Interviewer: The target is the protein component of ribonuclease P, from the Terrabacteria group: MLPAQVRPLSSAAAFRLAYREGRRLTGDVAVLYARPNGLPVTRFGISVRRSAGGAVRRNRVRRRVREAIRLEQDRVAGGFDVVLVPRLPAADARFTALREAVRDLLMQAGVVRGAGEGF

The starting design is an 88-residue minibinder: MSREEVAEKLAEKVAELYNKTLEFDAAPDGSGFLSLEEARAMSLEELLALGEAVEALLEEFAEEGDEGAEEDAEEIRRYVEEARRALQ

In silico complex, binder last:
Amino acid sequence: MLPAQVRPLSSAAAFRLAYREGRRLTGDVAVLYARPNGLPVTRFGISVRRSAGGAVRRNRVRRRVREAIRLEQDRVAGGFDVVLVPRLPAADARFTALREAVRDLLMQAGVVRGAGEGF
Amino acid sequence: MSREEVAEKLAEKVAELYNKTLEFDAAPDGSGFLSLEEARAMSLEELLALGEAVEALLEEFAEEGDEGAEEDAEEIRRYVEEARRALQ
């Protein structure tokens, strides 16, 4: 019973629209762009800087960010197009730190269910 | 310099640096790639918005010590500033 609320962002135009119109949030390991999409689902894209190393290193960063998204997907609200752009530290961060950083950005962007539980 | 000339220069630079800077997770239509033809079809306002986003990303990367990103940020900033003036 997994949510159908998370999909890959699969359109070049949607990536560009997220950059043009999205809310930009900068974290220690990634930049996040988020915009409302008018759909019941949230779509995730990953953009890796070409200068971050060779193709093997860039593919590794992409896989690690994708896995972090997968592990956090159950808390993701529908209705957003989200693009994550890893920064250089993301390649060498421990995975648990990367995952927590992704979660923190999603929380800051308001892309999570139940945001605002006060303590 | 005319708005048309400013737009053509910005389109060329945005396409160059957008494609140089970022590699996207795959999409069926060549996700993230921006052909020069597509860039030339964009309005000056759209080009400015995308150029500003590319500039901001390059500035973030430059803060991490990436000298190539610093040079690229300086380069696109000149075109972005020119476009802003043309739209005033």

How does it sit?

Designer: Every structure and binding outcome here is computed, and nothing is measured. A short binder strand pairs with a target strand, and backbone hydrogen bonds join binder T21, E23 and D25 to target R50, V48 and I46. The binder's third helix lies across target Y19, Y33 and V85, while acidic side chains meet the surrounding arginines.

Interviewer: What's the binding verdict on N to D at position 19 with F to W at position 61?

Designer: Unfavorable: weaker predicted binding. Binder position 19 keeps its backbone hydrogen bond to target R50. Binder F61 rests against target R49 and V85, but tryptophan keeps only R49, and binder E60 loses its salt bridge to target R87. The larger ring may fit poorly, though this trial isolates neither mutation.

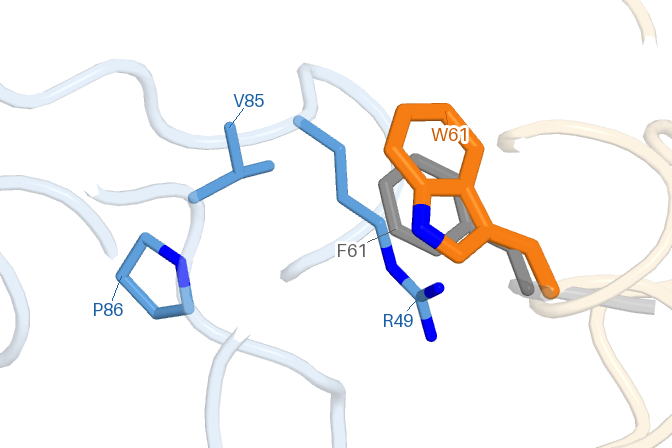
F to W at position 61, with the old side chain gray, the new one orange, and target R49, V85 and P86 blue. Only one of the repeated predictions is pictured each time, with dashes for its possible hydrogen bonds; a bond that most other predictions lack is treated as absent in the text.

Interviewer: Tell me whether L to Y at position 22 leaves binding better or worse.

Designer: Worse, by prediction. Binder L22 lies against target Y19, and its backbone bonds to target R50. With tyrosine, the binder cannot be placed reliably, so crowding beside the paired strands is only a guess.

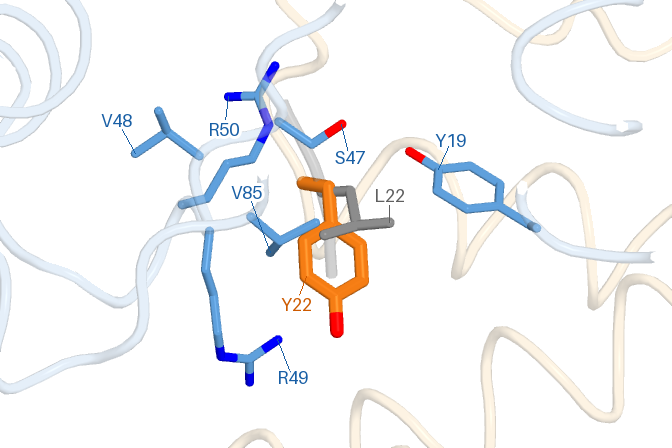
L to Y at position 22, with target Y19, S47 and R50.

Interviewer: So if I introduce F to Q at position 61, does binding go down?

Designer: Yes, it is predicted to drop. Glutamine keeps target R49 but loses V85. Binder E60 switches its salt bridge from target R87 to R49, and binder D66 loses its own to R49. A flexible polar chain seems a poor substitute for the phenyl ring.

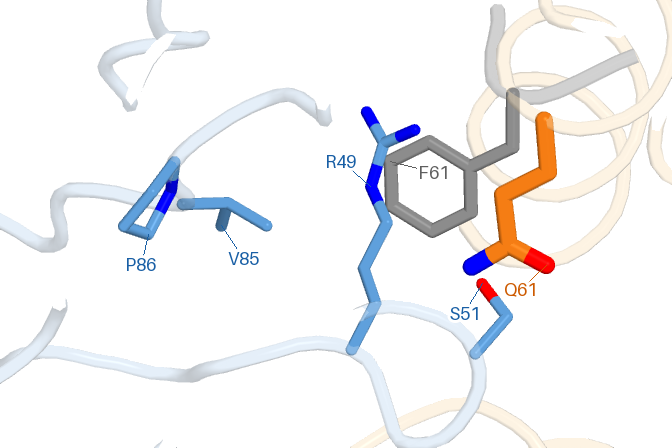
F to Q at position 61, with target R49 and V85.

Interviewer: What's the verdict on A to G at position 26 with P to E at position 28?

Designer: Favorable: stronger predicted binding, so this replaces the start as the current lead. The old loop residues only graze target L9 and S10, and neither new one makes a lasting contact, so contacts don't explain the gain. A freer loop or extra negative charge near a basic target might help, but neither mutation can be credited alone.

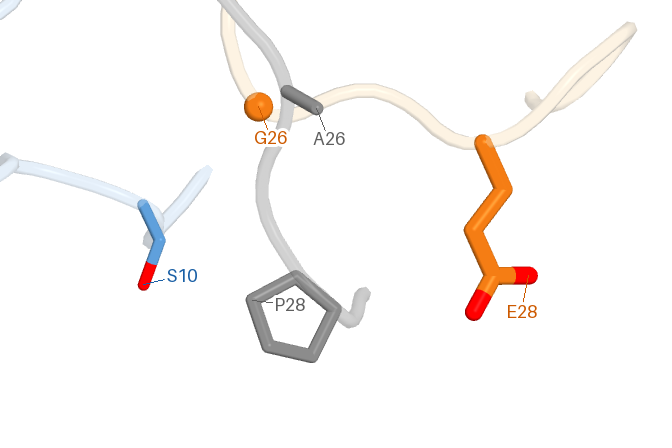
A to G at position 26 and P to E at position 28, with target S10.

Interviewer: Is Y to Q at position 18 better or worse than the current lead?

Designer: Worse, as modelled. Binder Y18, on the first helix, presses against target R16 and Y19, which glutamine hardly reaches. Binder L57 also loses target V31. The broad ring probably covers surface that a slim amide cannot.

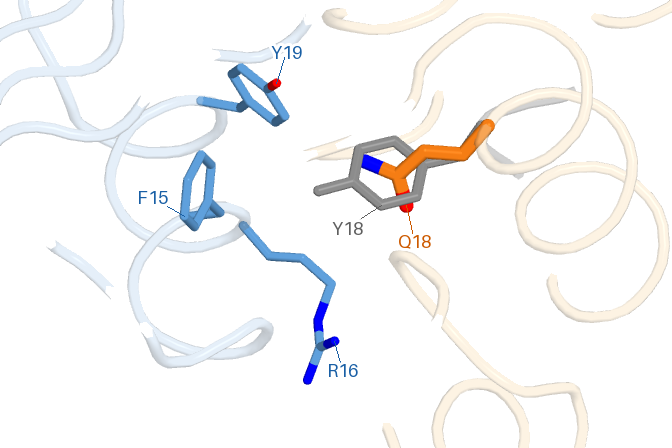
Y to Q at position 18, with target F15, R16 and Y19.

Interviewer: If I introduce E to F at position 46, does binding go down?

Designer: Yes, predicted binding drops sharply. Binder E46 lies along target R20 and forms a salt bridge with it, which phenylalanine cannot do. Losing that charge pair is a plausible cause, but the variant's placement is too uncertain to describe new contacts.

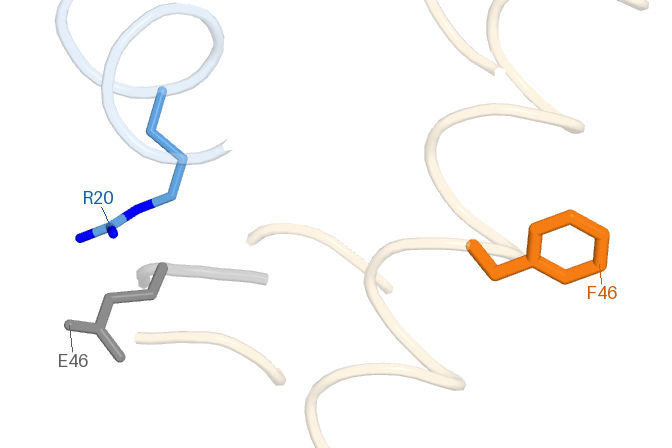
E to F at position 46, with the variant laid onto the earlier design's pose beside target R20.

Interviewer: What's the verdict on A to G at position 56?

Designer: Indifferent: no real change is predicted. Alanine only brushes target R24, while glycine makes a backbone hydrogen bond to it. Glycine's cost to helix stability may offset that bond. The mutation isn't carried forward.

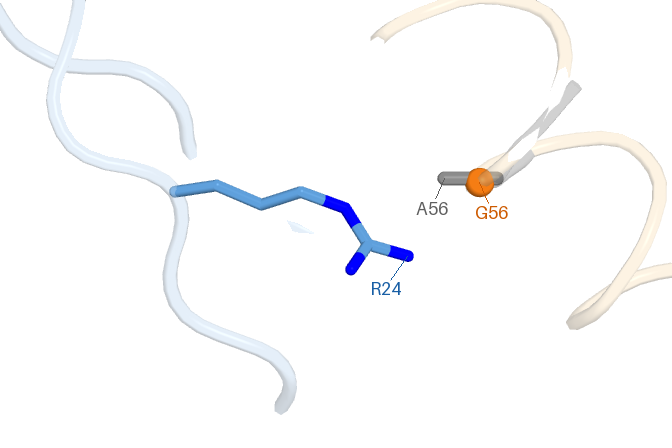
A to G at position 56, with target R24.

Interviewer: Tell me whether E to D at position 64 leaves binding better or worse.

Designer: Far better in the prediction, and it joins the current lead. Binder E64 forms salt bridges with target R49 and R87. Aspartate gives up R49, keeps R87 and the hydrogen bond to the L88 backbone, and adds contact with P89. Binder E63 gains a bridge to target R87, binder A53 reaches target Y33, and binder F61 trades target V85 for L88. Being one carbon shorter, the acid may let the helix end settle more snugly.

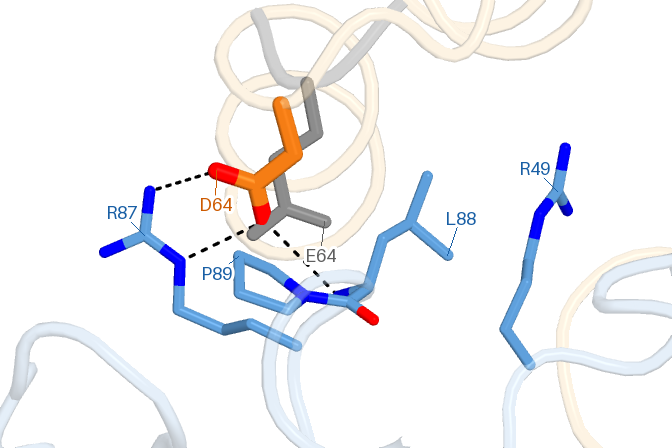
E to D at position 64, with target R49, R87, L88 and P89.

Interviewer: So with Y to H at position 18, does binding go down?

Designer: Yes, computed binding falls steeply. Histidine only skims target R16 and Y19, where tyrosine sits firmly, and binder A53 loses target Y33. Together with the glutamine result, this suggests the site needs tyrosine's reach, which a smaller, more polar ring lacks.

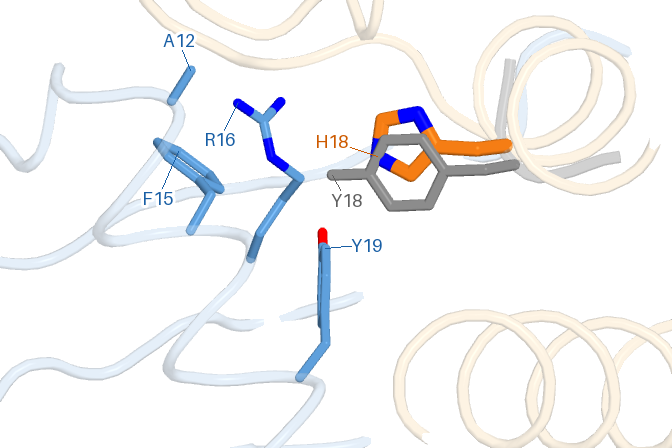
Y to H at position 18, with target R16 and Y19.

Interviewer: What's the verdict on F to Y at position 61?

Designer: Unfavorable: weaker binding is expected. Tyrosine keeps target R49 and L88, adds V85 and R87, and hydrogen-bonds to the P86 backbone. Those gains don't explain the outcome. Perhaps burying the hydroxyl costs more than its bond repays.

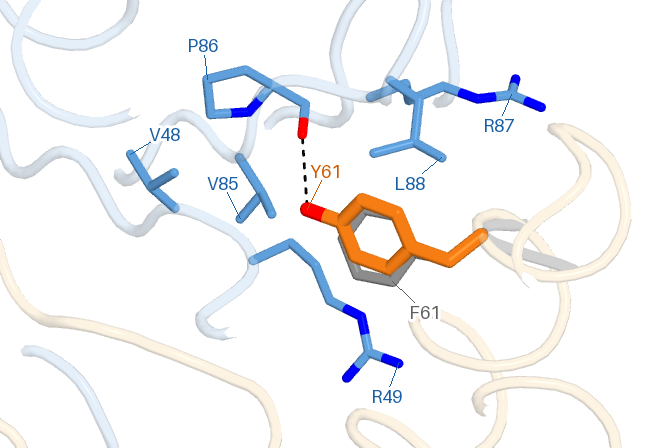
F to Y at position 61, with target R49, V85, P86, R87 and L88.

Interviewer: Does L to G at position 57 leave binding better or worse?

Designer: Far worse, by prediction. Binder L57 fills a hydrophobic patch of target Y19, V31, Y33 and V85, whereas glycine merely grazes target R24. Smaller contacts shift elsewhere, but the likely damage is an uncovered patch and a floppier helix.

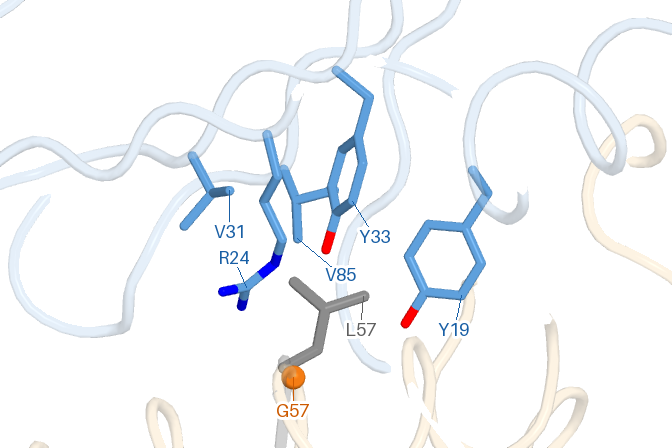
L to G at position 57, with target Y19, V31, Y33 and V85.

Interviewer: If I introduce E to M at position 60, does binding go down?

Designer: No, predicted binding goes up, and the mutation is kept. In the current lead, binder E60 has a salt bridge to target R24 and a hydrogen bond to target T26. Methionine instead lies against target V31 and R87. Binder A53, A56 and L57 lose touch with target Y33, R24 and V31 respectively, yet a flexible nonpolar chain apparently suits this edge of the patch better.

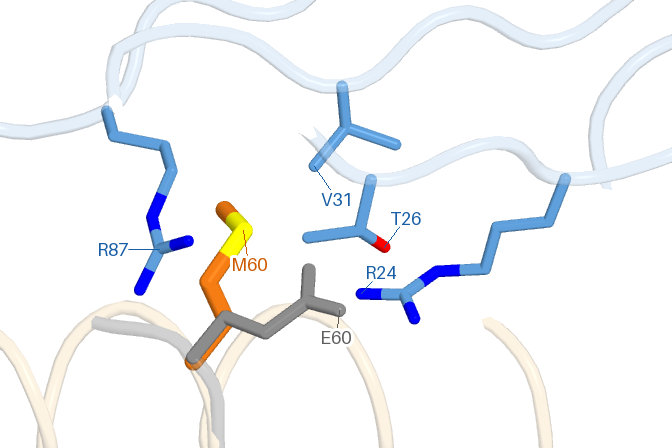
E to M at position 60, with target R24, T26, V31 and R87.

Interviewer: What's the verdict on A to W at position 69?

Designer: Unfavorable: much weaker modelled binding. Alanine, on the fourth helix, scarcely meets target R49, and tryptophan scarcely meets S51. Some contacts appear elsewhere, but binder F24, L57 and F61 lose target A12, Y33 and L88 respectively. The bulk may disturb how the binder sits.

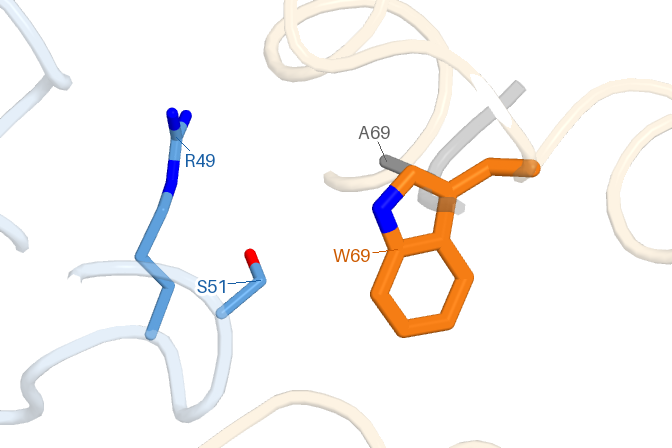
A to W at position 69, with target R49 and S51.

Interviewer: Is T to Y at position 21 better or worse than the current lead?

Designer: Worse, as computed. The backbone bond to target R50 survives, and binder E23 and D64 gain salt bridges. However, binder N19 and D25 lose their backbone bonds to target R50 and I46, which suggests that the strand pairing frays.

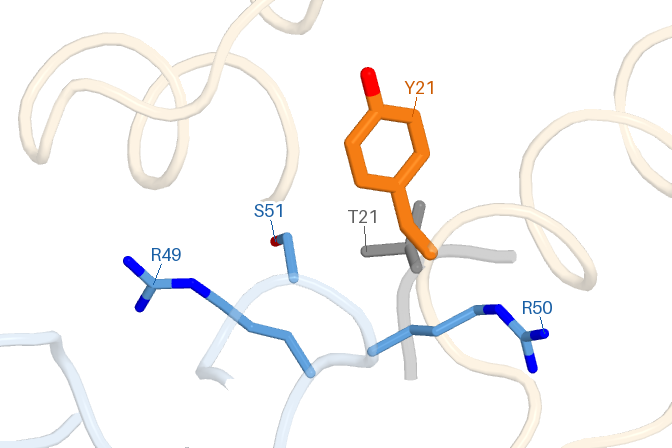
T to Y at position 21, with target R49, R50 and S51.

Interviewer: So if I introduce F to D at position 24 and A to V at position 53, does binding go down?

Designer: No, it is predicted to hold steady, and neither is kept. Binder F24 touches target A12 and F15; aspartate keeps F15 and hydrogen-bonds to target Y19 and S47. Valine keeps alanine's contact with target Y19 and adds Y33. Both could be neutral, or one could offset the other.

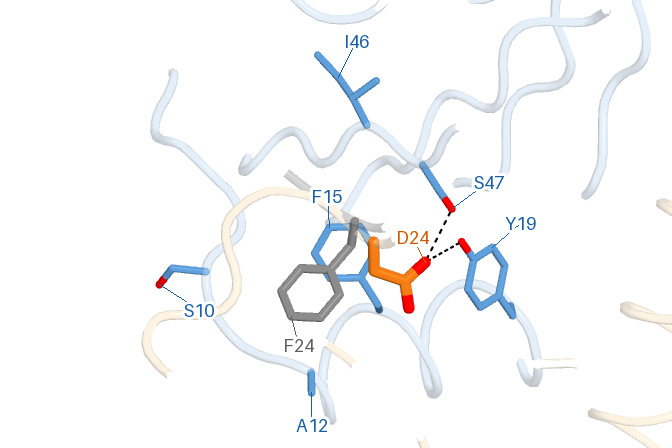
F to D at position 24, with target A12, F15, Y19 and S47.

Interviewer: What's the verdict on E to Q at position 38?

Designer: Indifferent: predicted binding is about equal, so the current lead stands. Binder E38 has a salt bridge to target R16, which glutamine only brushes. That pair seems to contribute little, perhaps because water competes for it.

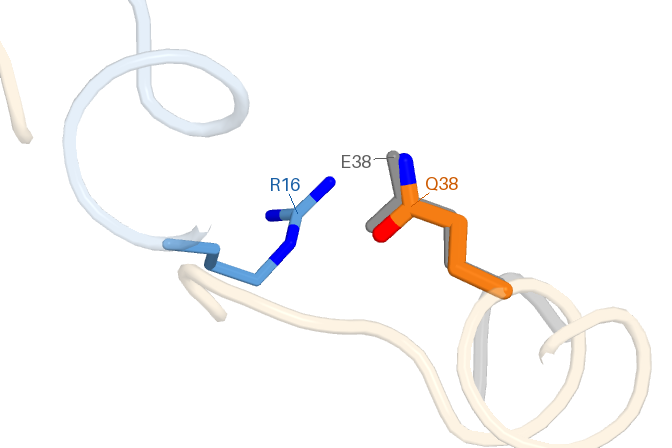
E to Q at position 38, with target R16.

Interviewer: Tell me whether L to F at position 22 with A to Q at position 69 leaves binding better or worse.

Designer: Worse, in the prediction. Phenylalanine makes a backbone bond to target R50 but loses leucine's fit against target Y19 and S47. Position 69 stays marginal, shifting from target R49 to S51. Among other rearrangements, binder E63 loses its bridge to target R87. The earlier tyrosine hints that rings suit position 22 poorly, but this trial cannot separate the mutations.

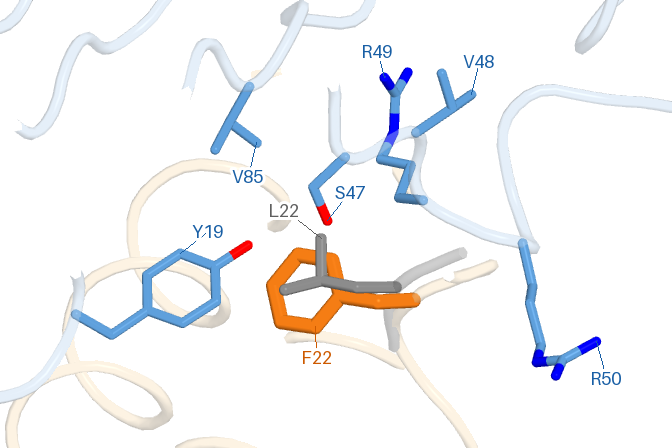
L to F at position 22, with target Y19, S47 and R50.

Interviewer: Which design comes out best overall?

Designer: The one with A to G at position 26, P to E at position 28, E to M at position 60 and E to D at position 64. It is predicted to bind far better than the start, with a confidently modelled interface: MSREEVAEKLAEKVAELYNKTLEFDGAEDGSGFLSLEEARAMSLEELLALGEAVEALLEMFAEDGDEGAEEDAEEIRRYVEEARRALQ

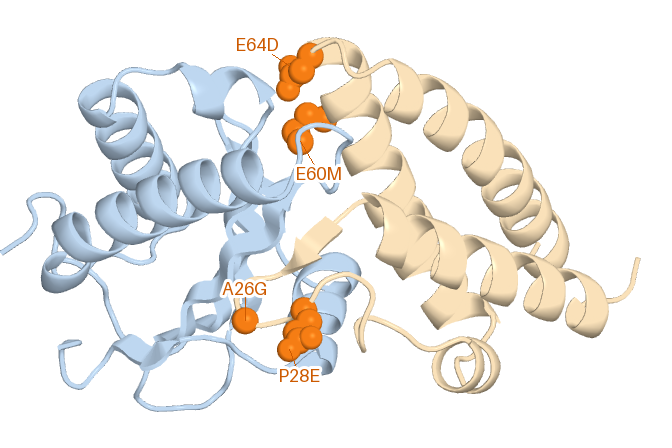
The final complex, with the target pale blue, the binder pale orange, and side chains that differ from the start as orange spheres.

Interviewer: What does this target want from a binder?

Designer: The predictions favor a paired strand and well-fitted nonpolar side chains, surrounded by acids. Keep the backbone bonds of binder T21, E23 and D25, with those two acids facing target R58, R62 and R66. Binder position 18 wants a large ring over target R16 and Y19. Leucine suits binder positions 22 and 57, methionine 60 and phenylalanine 61, covering the surface around target Y19, V31, Y33, V85 and L88.

The acids are unequal. The predictions favor binder E46 against target R20 and the short D64 against target R87, while the charge on binder E38 looks dispensable. Binder G26 and E28 are favored as a pair. Avoid shrinking binder positions 18 or 57, replacing F61 with something larger or more polar, and putting bulky aromatics at 21, 22, 46 or 69.